# Nanobody variants against a bacterial MptE-like protein

The target is a bacterial 6-hydroxymethylpterin diphosphokinase MptE-like domain-containing protein.

Target sequence: MQKYKDRHKGQRCFIIGNGPSLRQMDLGPLNNEFTFGLNRIYLIFPKHGFSTTYFVSVNRLVIEQCSQEILALTMPRFISWYARDYLGFAPNLFYVRDPNDGTLGFSTDPGKRIWEGATVTYVAMQLAFYMGFQQVILIGVDHSFATTGVPHKVVTSTGNDPDHFDPGYFGKNFRWQLPDLEASELFYRQAKQYFEDVGREIVDATVGGKLNVFRKVEFNTLY

Starting nanobody, numbered sequentially along the chain: QVQLVETGGGLVQPGGSLRLSCTASGYKIDEDAMNWVRQAPGKGLEWLSGIAGGSGTKYYVDSVKGRFTISRDNAKNTLYLQMNSLQPDDTAVYFCARVEYLDDTHGFRIYWGQGTQVTVSS

A model of the two together, with the target as the first chain:
């Protein structure tokens, strides 16, 4: 973990959420960028001819159901500590730990702890902060879901997934948790403040997204 | 039937101090993490400080370290925020929040108080 501290000082990165808005975008330019991929982002890799620089997954159900796919990845992967008995130890496999103590913080040293917050996107922001990135650009963070219910409720999918870029993302029989969109905004505002306090920023280039925390930019103007 | 009631807000001059209280009913305050969150006019929620359930470890957002102190009194079932060296940009509604951890699969639930106004002005 320590080898990543300030590794990207002054550089920019993209955090790639998995929302349906990704279907409207040409992702080819990201081959020349530093990128964080989240959860099942790897389903998009064959179609677009790229992979992400870094990978993050902390949700128990995602890791449990996708462990073979995650182990097949070769980039540096940052995975929840609880999964160490599933995934073991491998090159470029790093564990991050949230003790789940109910505090609502932001980590400046993910090697000591992280706060998982309400989304894996927030974990990626903490990693990007530690790595020294000057600008973090969000794409695919749509911040809206067609599936409804109580936040964190486990659901089993019955067919195509309307809430992600690939209809098979959480396909039939996949178990997953409903998002807590309101809690995620508290955490995102905290991440924003940590970056801005040191003259860095997070910007939102999501096409048509509903998240109103970060400064909006048009994706096509970034390259 | 959890209730959280914040008190101790008010008008204070720059450089002044206030102590906020959050009295809990319906549970014992040392069972779960307790947090302070504020909302400035026209802005979103900002987490300030938390005290972890069990361990009692205290955390602060960097912008308030050294000025604010979180504490609790289990006998009075009350959470405190001591705020020193207050400045105009500390003006906000201050909320206490209980975070109940459910499990790894179901996450957590947040219970909010009604808030107390703090105004820092000449």
């Amino acid at each position: 973990m320590q080898k990543y501290k300030d590794r990207h000082k002054g550089q920019r990165c993209f955090i790639i959420g998995n929302g349906p808005s990704l279907r409207q975008m040409d992702l080819g330019p990201l081959n020349n960028e530093f990128t964080f991929g989240l959860n099942r982002i790897y389903l998009i890799f064959p179609k677009h001819g790229f992979s992400t620089t870094y990978f993050v997954s902390v949700n128990r159900l995602v890791i449990e159901q996708c462990s073979q796919e995650i182990l097949a990845l070769t980039m540096p992967r940052f995975i929840s500590w609880y999964a160490r008995d599933y995934l073991g130890f491998a090159p470029n496999l790093f564990y991050v730990r949230d003790p789940n103590d109910g505090t609502l913080g932001f980590s400046t040293d993910p090697g000591k702890r992280i706060w998982e917050g309400a989304t894996v996107t927030y974990v990626a922001m903490q990693l990007a902060f530690y790595m020294g990135f000057q600008q973090v650009i969000l794409i695919g963070v749509d911040h809206s879901f067609a599936t409804t219910g109580v936040p964190h409720k486990v659901v089993t999918s019955t067919g195509n997934d309307p809430d992600h870029f690939d209809p098979g993302y959480f396909g039939k029989n996949f178990r997953w948790q409903l998002p807590d969109l309101e809690a995620s905004e508290l955490f995102y505002r905290q991440a924003k403040q940590y970056f801005e306090d040191v003259g860095r920023e997070i910007v939102d280039a999501t096409v048509g997204g509903k998240l109103n925390v970060f400064r909006k930019v048009e994706f096509n103007t970034l390259y | 039937q959890v209730q959280l009631v914040e008190t101790g807000g008010g008008l204070v001059q720059p450089g002044g101090s206030l102590r906020l209280s959050c009295t809990a009913s319906g549970y014992k305050i040392d069972e779960d993490a307790m947090n302070w969150v504020r909302q400035a006019p026209g802005k979103g929620l900002e987490w300030l400080s938390g005290i972890a359930g069990g361990s009692g470890t205290k955390y602060y957002v960097d912008s308030v370290k050294g000025r604010f102190t979180i504490s609790r009194d289990n006998a009075k079932n009350t959470l405190y925020l001591q705020m020193n060296s207050l400045q105009p940009d500390d003006t906000a509604v201050y909320f206490c929040a209980r975070v109940e951890y459910l499990d790894d699969t179901h996450g957590f639930r947040i219970y909010w108080g009604q808030g107390t106004q703090v105004t820092v002005s000449s």

All structures and changes in binding described here are computed predictions, not measurements.

## CDR1 and CDR3

When N35I, D104E and H106N are introduced together, the predicted complex is far weaker than with the starting design. Originally, binder N35 hydrogen-bonds to the backbone of target G102 and rests against target L104. Binder D104 forms a salt bridge with target R60, and binder H106 grazes target H152 and Q177. The variant cannot be placed reliably, so its contacts are unknown and no single substitution can be blamed. None is kept.

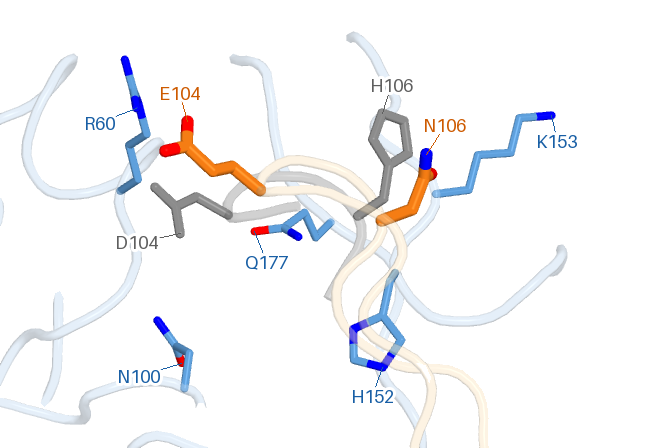
H106N and D104E, laid onto the earlier pose near target R60, H152 and Q177, with old side chains gray, new ones orange and target residues blue. The close-ups each come from a single predicted structure, whose polar contacts are dashed; the description keeps to bonds found in a majority of the models.

Our model suggests that H106S, in CDR3, enhances recognition of the target. Serine brushes target H152 and Q177 as lightly as histidine does. Elsewhere, binder Y101 gains a hydrogen bond to the backbone of target G102, and binder F108 meets target G117, so the smaller residue may let CDR3 settle differently. This becomes the best design so far.

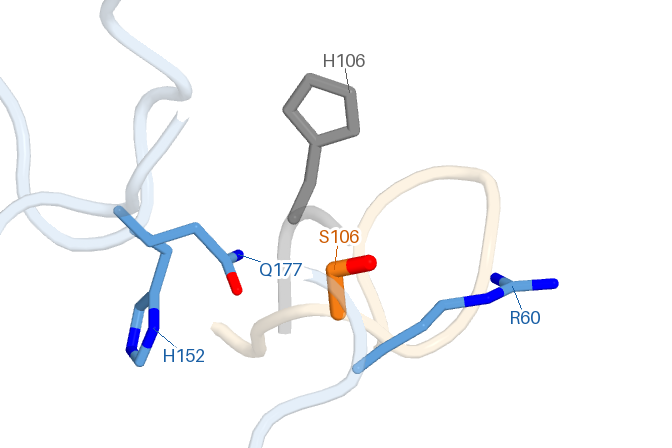
H106S with target R60, H152 and Q177.

For N35L, the predicted outcome relative to the best design so far is a large loss. No dependable binding arrangement emerges, but leucine, though close to asparagine in size, has no side-chain amide to offer the backbone of target G102. Losing that hydrogen bond is a plausible cause.

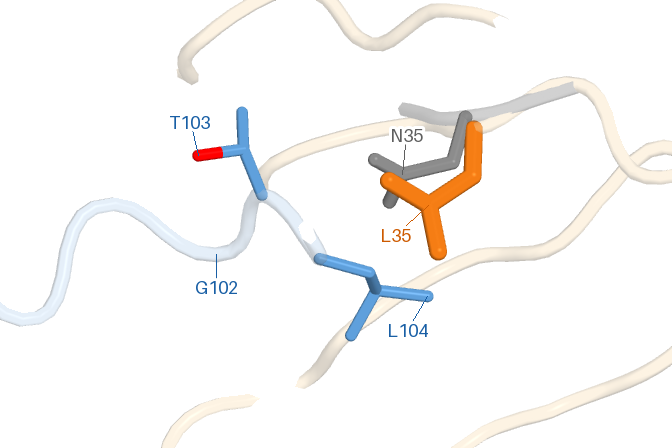
N35L, laid onto the earlier pose beside target G102, T103 and L104.

The binder bearing N35Q is expected to stick far less well than the best design so far. Its position on the target is again uncertain. Glutamine keeps the amide but carries it one carbon farther out, which suggests that reach matters as well as chemistry beside target G102. Binder N35 stays.

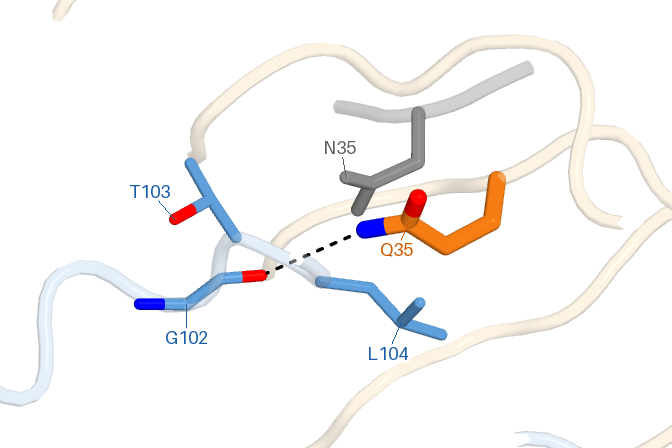
N35Q with target G102, T103 and L104.

The V99L variant's computed affinity falls sharply. Both valine and leucine at this CDR3 position lie against target G102 and L104, so the contacts alone do not explain the drop. The space beside this target loop may suit a compact side chain better than a longer one, and valine is retained.

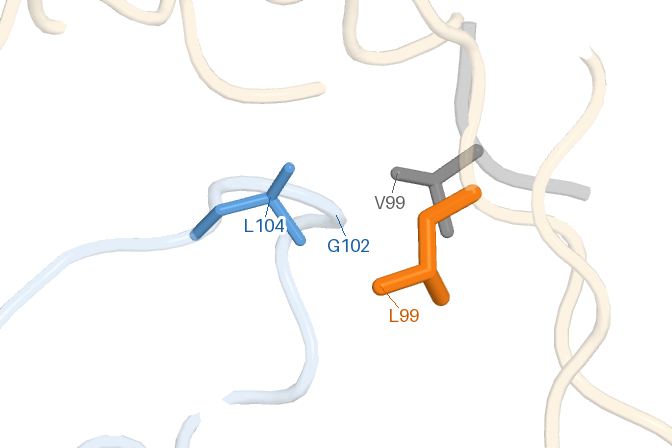
V99L with target G102 and L104.

## CDR2 and CDR3 around the target's N100–G105 loop

In the A52N variant, modelled binding is diminished. Alanine at this CDR2 position touches target D101, and asparagine keeps that contact while adding a hydrogen bond. Binder A33, N35 and T105 also gain interactions. However, the backbone hydrogen bond between binder G53 and target D101 disappears, as does the bond from binder Y101 to target G102. The larger residue may disturb a close backbone fit, and it is not kept.

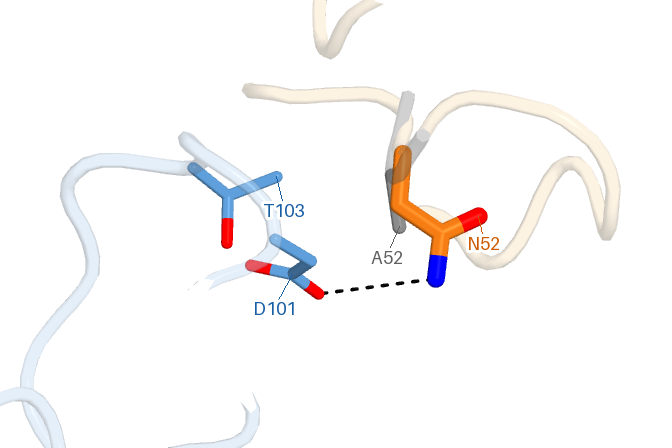
A52N with target D101 and T103.

When L102N is introduced into CDR3, the predicted complex is weaker. Leucine only skims target H152, while asparagine has no lasting contact with the target. Binder Y101 also loses its hydrogen bond to target G102. Leucine may help shape CDR3 despite its marginal direct contact, and it remains in place.

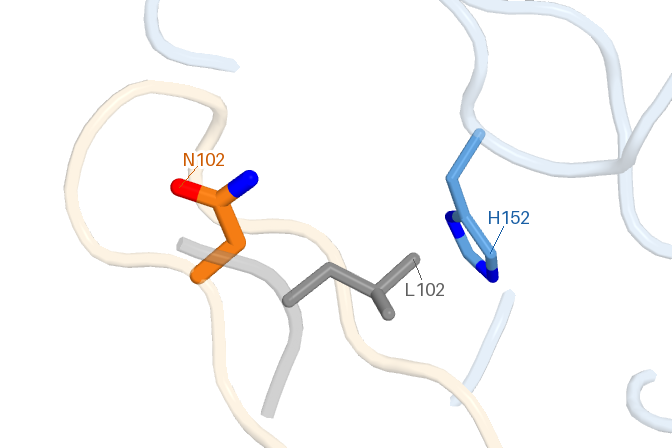
L102N with target H152.

Our model suggests that K58I, in CDR2, improves recognition. Neither lysine nor isoleucine touches the target consistently, so direct contacts offer no explanation. Over in CDR3, binder T105 gains a hydrogen bond to target Q177, which may reflect an indirect effect. K58I joins H106S in the best design so far.

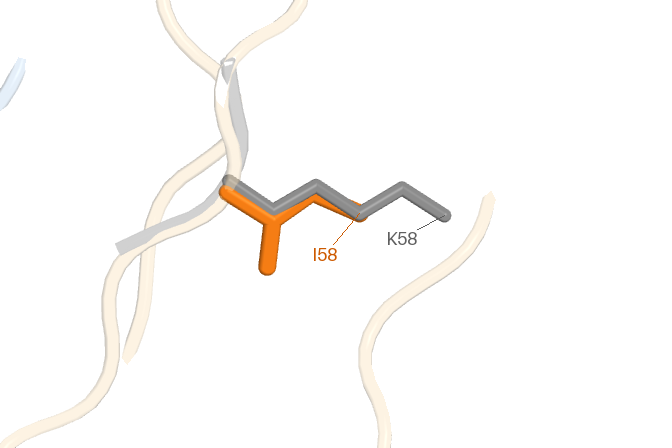
K58I, with no target residue close enough to be drawn.

## The patch around target F187 and the CDR2 contacts

The predicted outcome for F108Q, compared with the best design so far, is a large loss. In CDR3, phenylalanine nestles against target G117, A118 and F187, a largely nonpolar patch. Glutamine gives up these contacts and instead makes a backbone hydrogen bond to target H152, while binder Y101 stops packing against target G102. A polar amide appears to be a poor replacement for the ring on this surface.

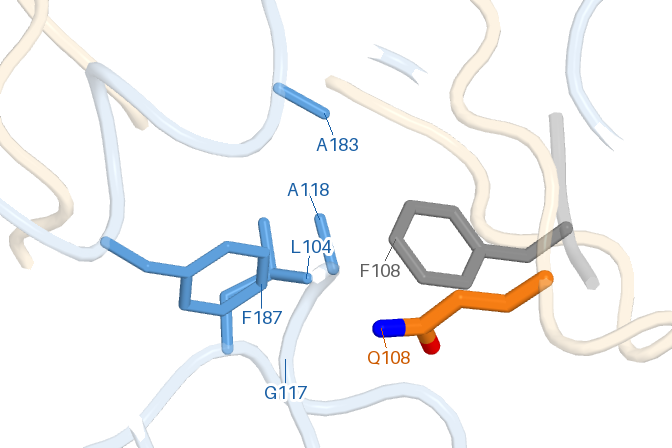
F108Q with target L104, G117, A118, A183 and F187.

The binder bearing A52G is predicted to hold the target less well than the best design so far. Without alanine's methyl group, packing against target D101 dwindles to a faint touch on target D101 and T103. New contacts from binder Y59 to target D101 and binder F108 to target H152 evidently do not compensate. With both glycine and asparagine faring worse, alanine seems large enough to pack yet small enough to fit.

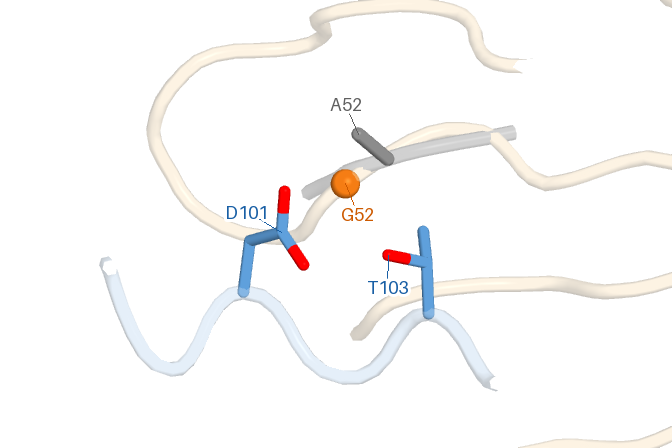
A52G with target D101 and T103.

The F108M variant's computed affinity is about unchanged. Methionine keeps the contacts with target G117 and F187, trades target A118 for L104, and adds a backbone hydrogen bond to target H152. Binder T105 loses a hydrogen bond to target Q177. Set beside glutamine, this suggests that the patch needs hydrophobic bulk more than an aromatic ring. With no clear gain, F108 stays.

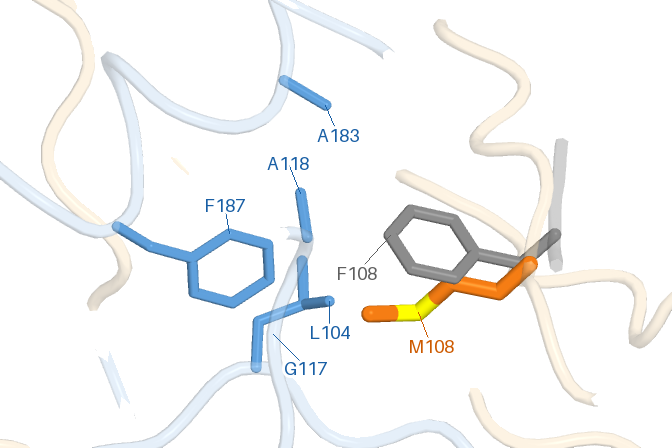
F108M with target L104, G117, A118 and F187.

With G53M, Y59F and F108R combined, modelled binding is diminished. Binder M53 keeps the backbone hydrogen bond to target D101 and adds packing there. Binder F59 still lies against target T103 and W115 but, lacking tyrosine's hydroxyl, loses the hydrogen bond to target R113. Binder R108 leaves the nonpolar patch for salt bridges with target D98 and E116 and hydrogen bonds with target N100 and H152. These attractive-looking additions may not repay what is lost, although the substitutions' effects cannot be separated. None is carried forward.

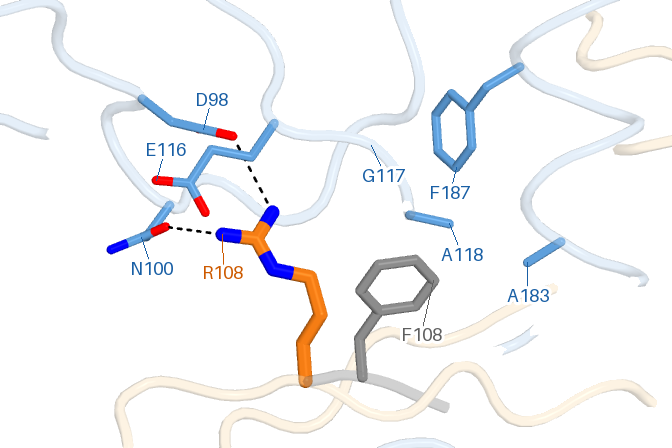
F108R with target D98, N100, E116 and F187.

## Contacts with target N100, D101 and Q177

When Y101I is introduced into CDR3, the predicted complex is tighter. Isoleucine keeps tyrosine's contact with target N100 but gives up both its packing and its hydrogen bond at target G102, while binder F108 gains contact with target H152. That hydrogen bond is therefore dispensable, even though it came and went with earlier gains and losses. A smaller, branched side chain may simply fit better. Y101I enters the best design so far.

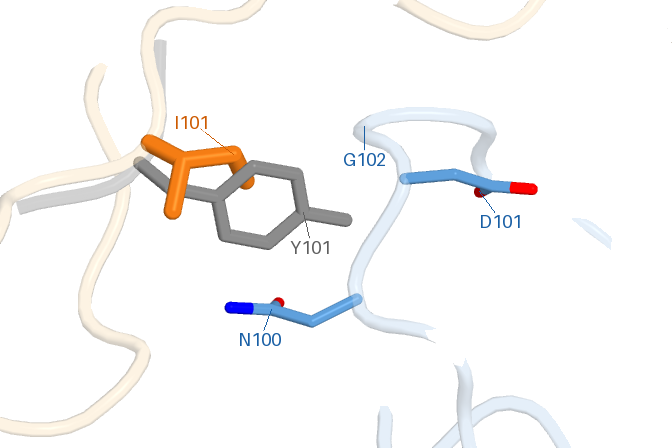
Y101I with target N100, D101 and G102.

Our model suggests that G53K, T57K and I101V together enhance recognition. Binder K53 preserves the backbone hydrogen bond to target D101 and now also packs against it. Binder position 57 has no persistent target contact before or after, valine touches target N100 as isoleucine does, and binder N35 loses its packing on target L104. Positive charge near the acidic target D101 could help, but no salt bridge is seen and no substitution can be credited alone. All three are carried forward.

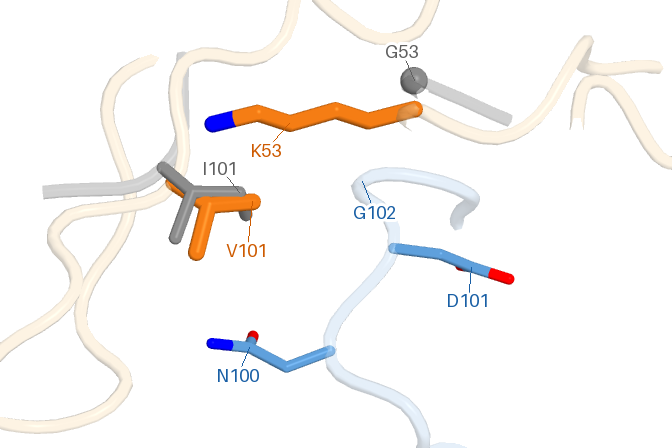
I101V and G53K with target N100, D101 and G102.

For T105L, in CDR3, the predicted outcome against the best design so far is a wash. Threonine's backbone hydrogen bond to target Q177 gives way to leucine packing against target L61 and Q177. The two kinds of contact appear to be roughly an even trade, and T105 is retained.

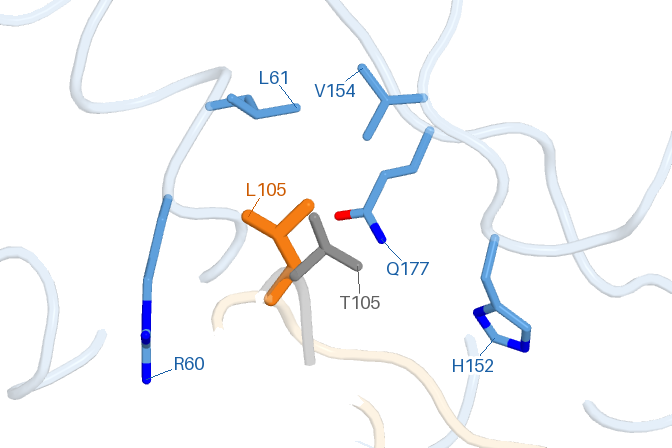
T105L with target R60, L61, H152, V154 and Q177.

## The whole interface

The best design overall carries G53K, T57K, K58I, Y101V and H106S. It is predicted to bind far better than the starting design, and its interface is modelled with confidence.

Its sequence: QVQLVETGGGLVQPGGSLRLSCTASGYKIDEDAMNWVRQAPGKGLEWLSGIAKGSGKIYYVDSVKGRFTISRDNAKNTLYLQMNSLQPDDTAVYFCARVEVLDDTSGFRIYWGQGTQVTVSS

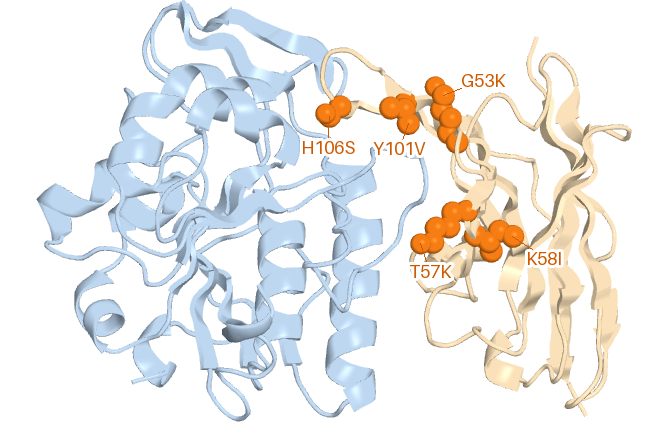
The final complex, with the target pale blue, the binder pale orange and side chains that differ from the start as orange spheres.

The predictions favor a binder that fits closely around the target's N100–G105 loop. That means asparagine at binder position 35 to bond with the backbone of target G102, alanine at 52 against target D101, valine at 99 against target G102 and L104, and a compact branched residue at 101 against target N100. The backbone of binder residue 53 also bonds to target D101, and lysine there is favored as part of a combination.

Beyond that loop, the predictions favor a large hydrophobic residue, phenylalanine or methionine, at binder position 108 against target F187. Binder Y59 supplies a ring for target T103 and W115 and a hydroxyl for target R113, though it is never varied alone. Framework contacts from binder W47 to target L104 and G105, and from binder V61 and D62 to target Y194, are present but untested. Positions with little direct contact also matter, with binder I58, L102 and S106 each preferred to the alternative compared.

The changes to avoid, by these predictions, are a longer or nonpolar residue at binder position 35, extra bulk at 99, a size change in either direction at 52, and exchanging hydrophobic packing at 108 for polar contacts.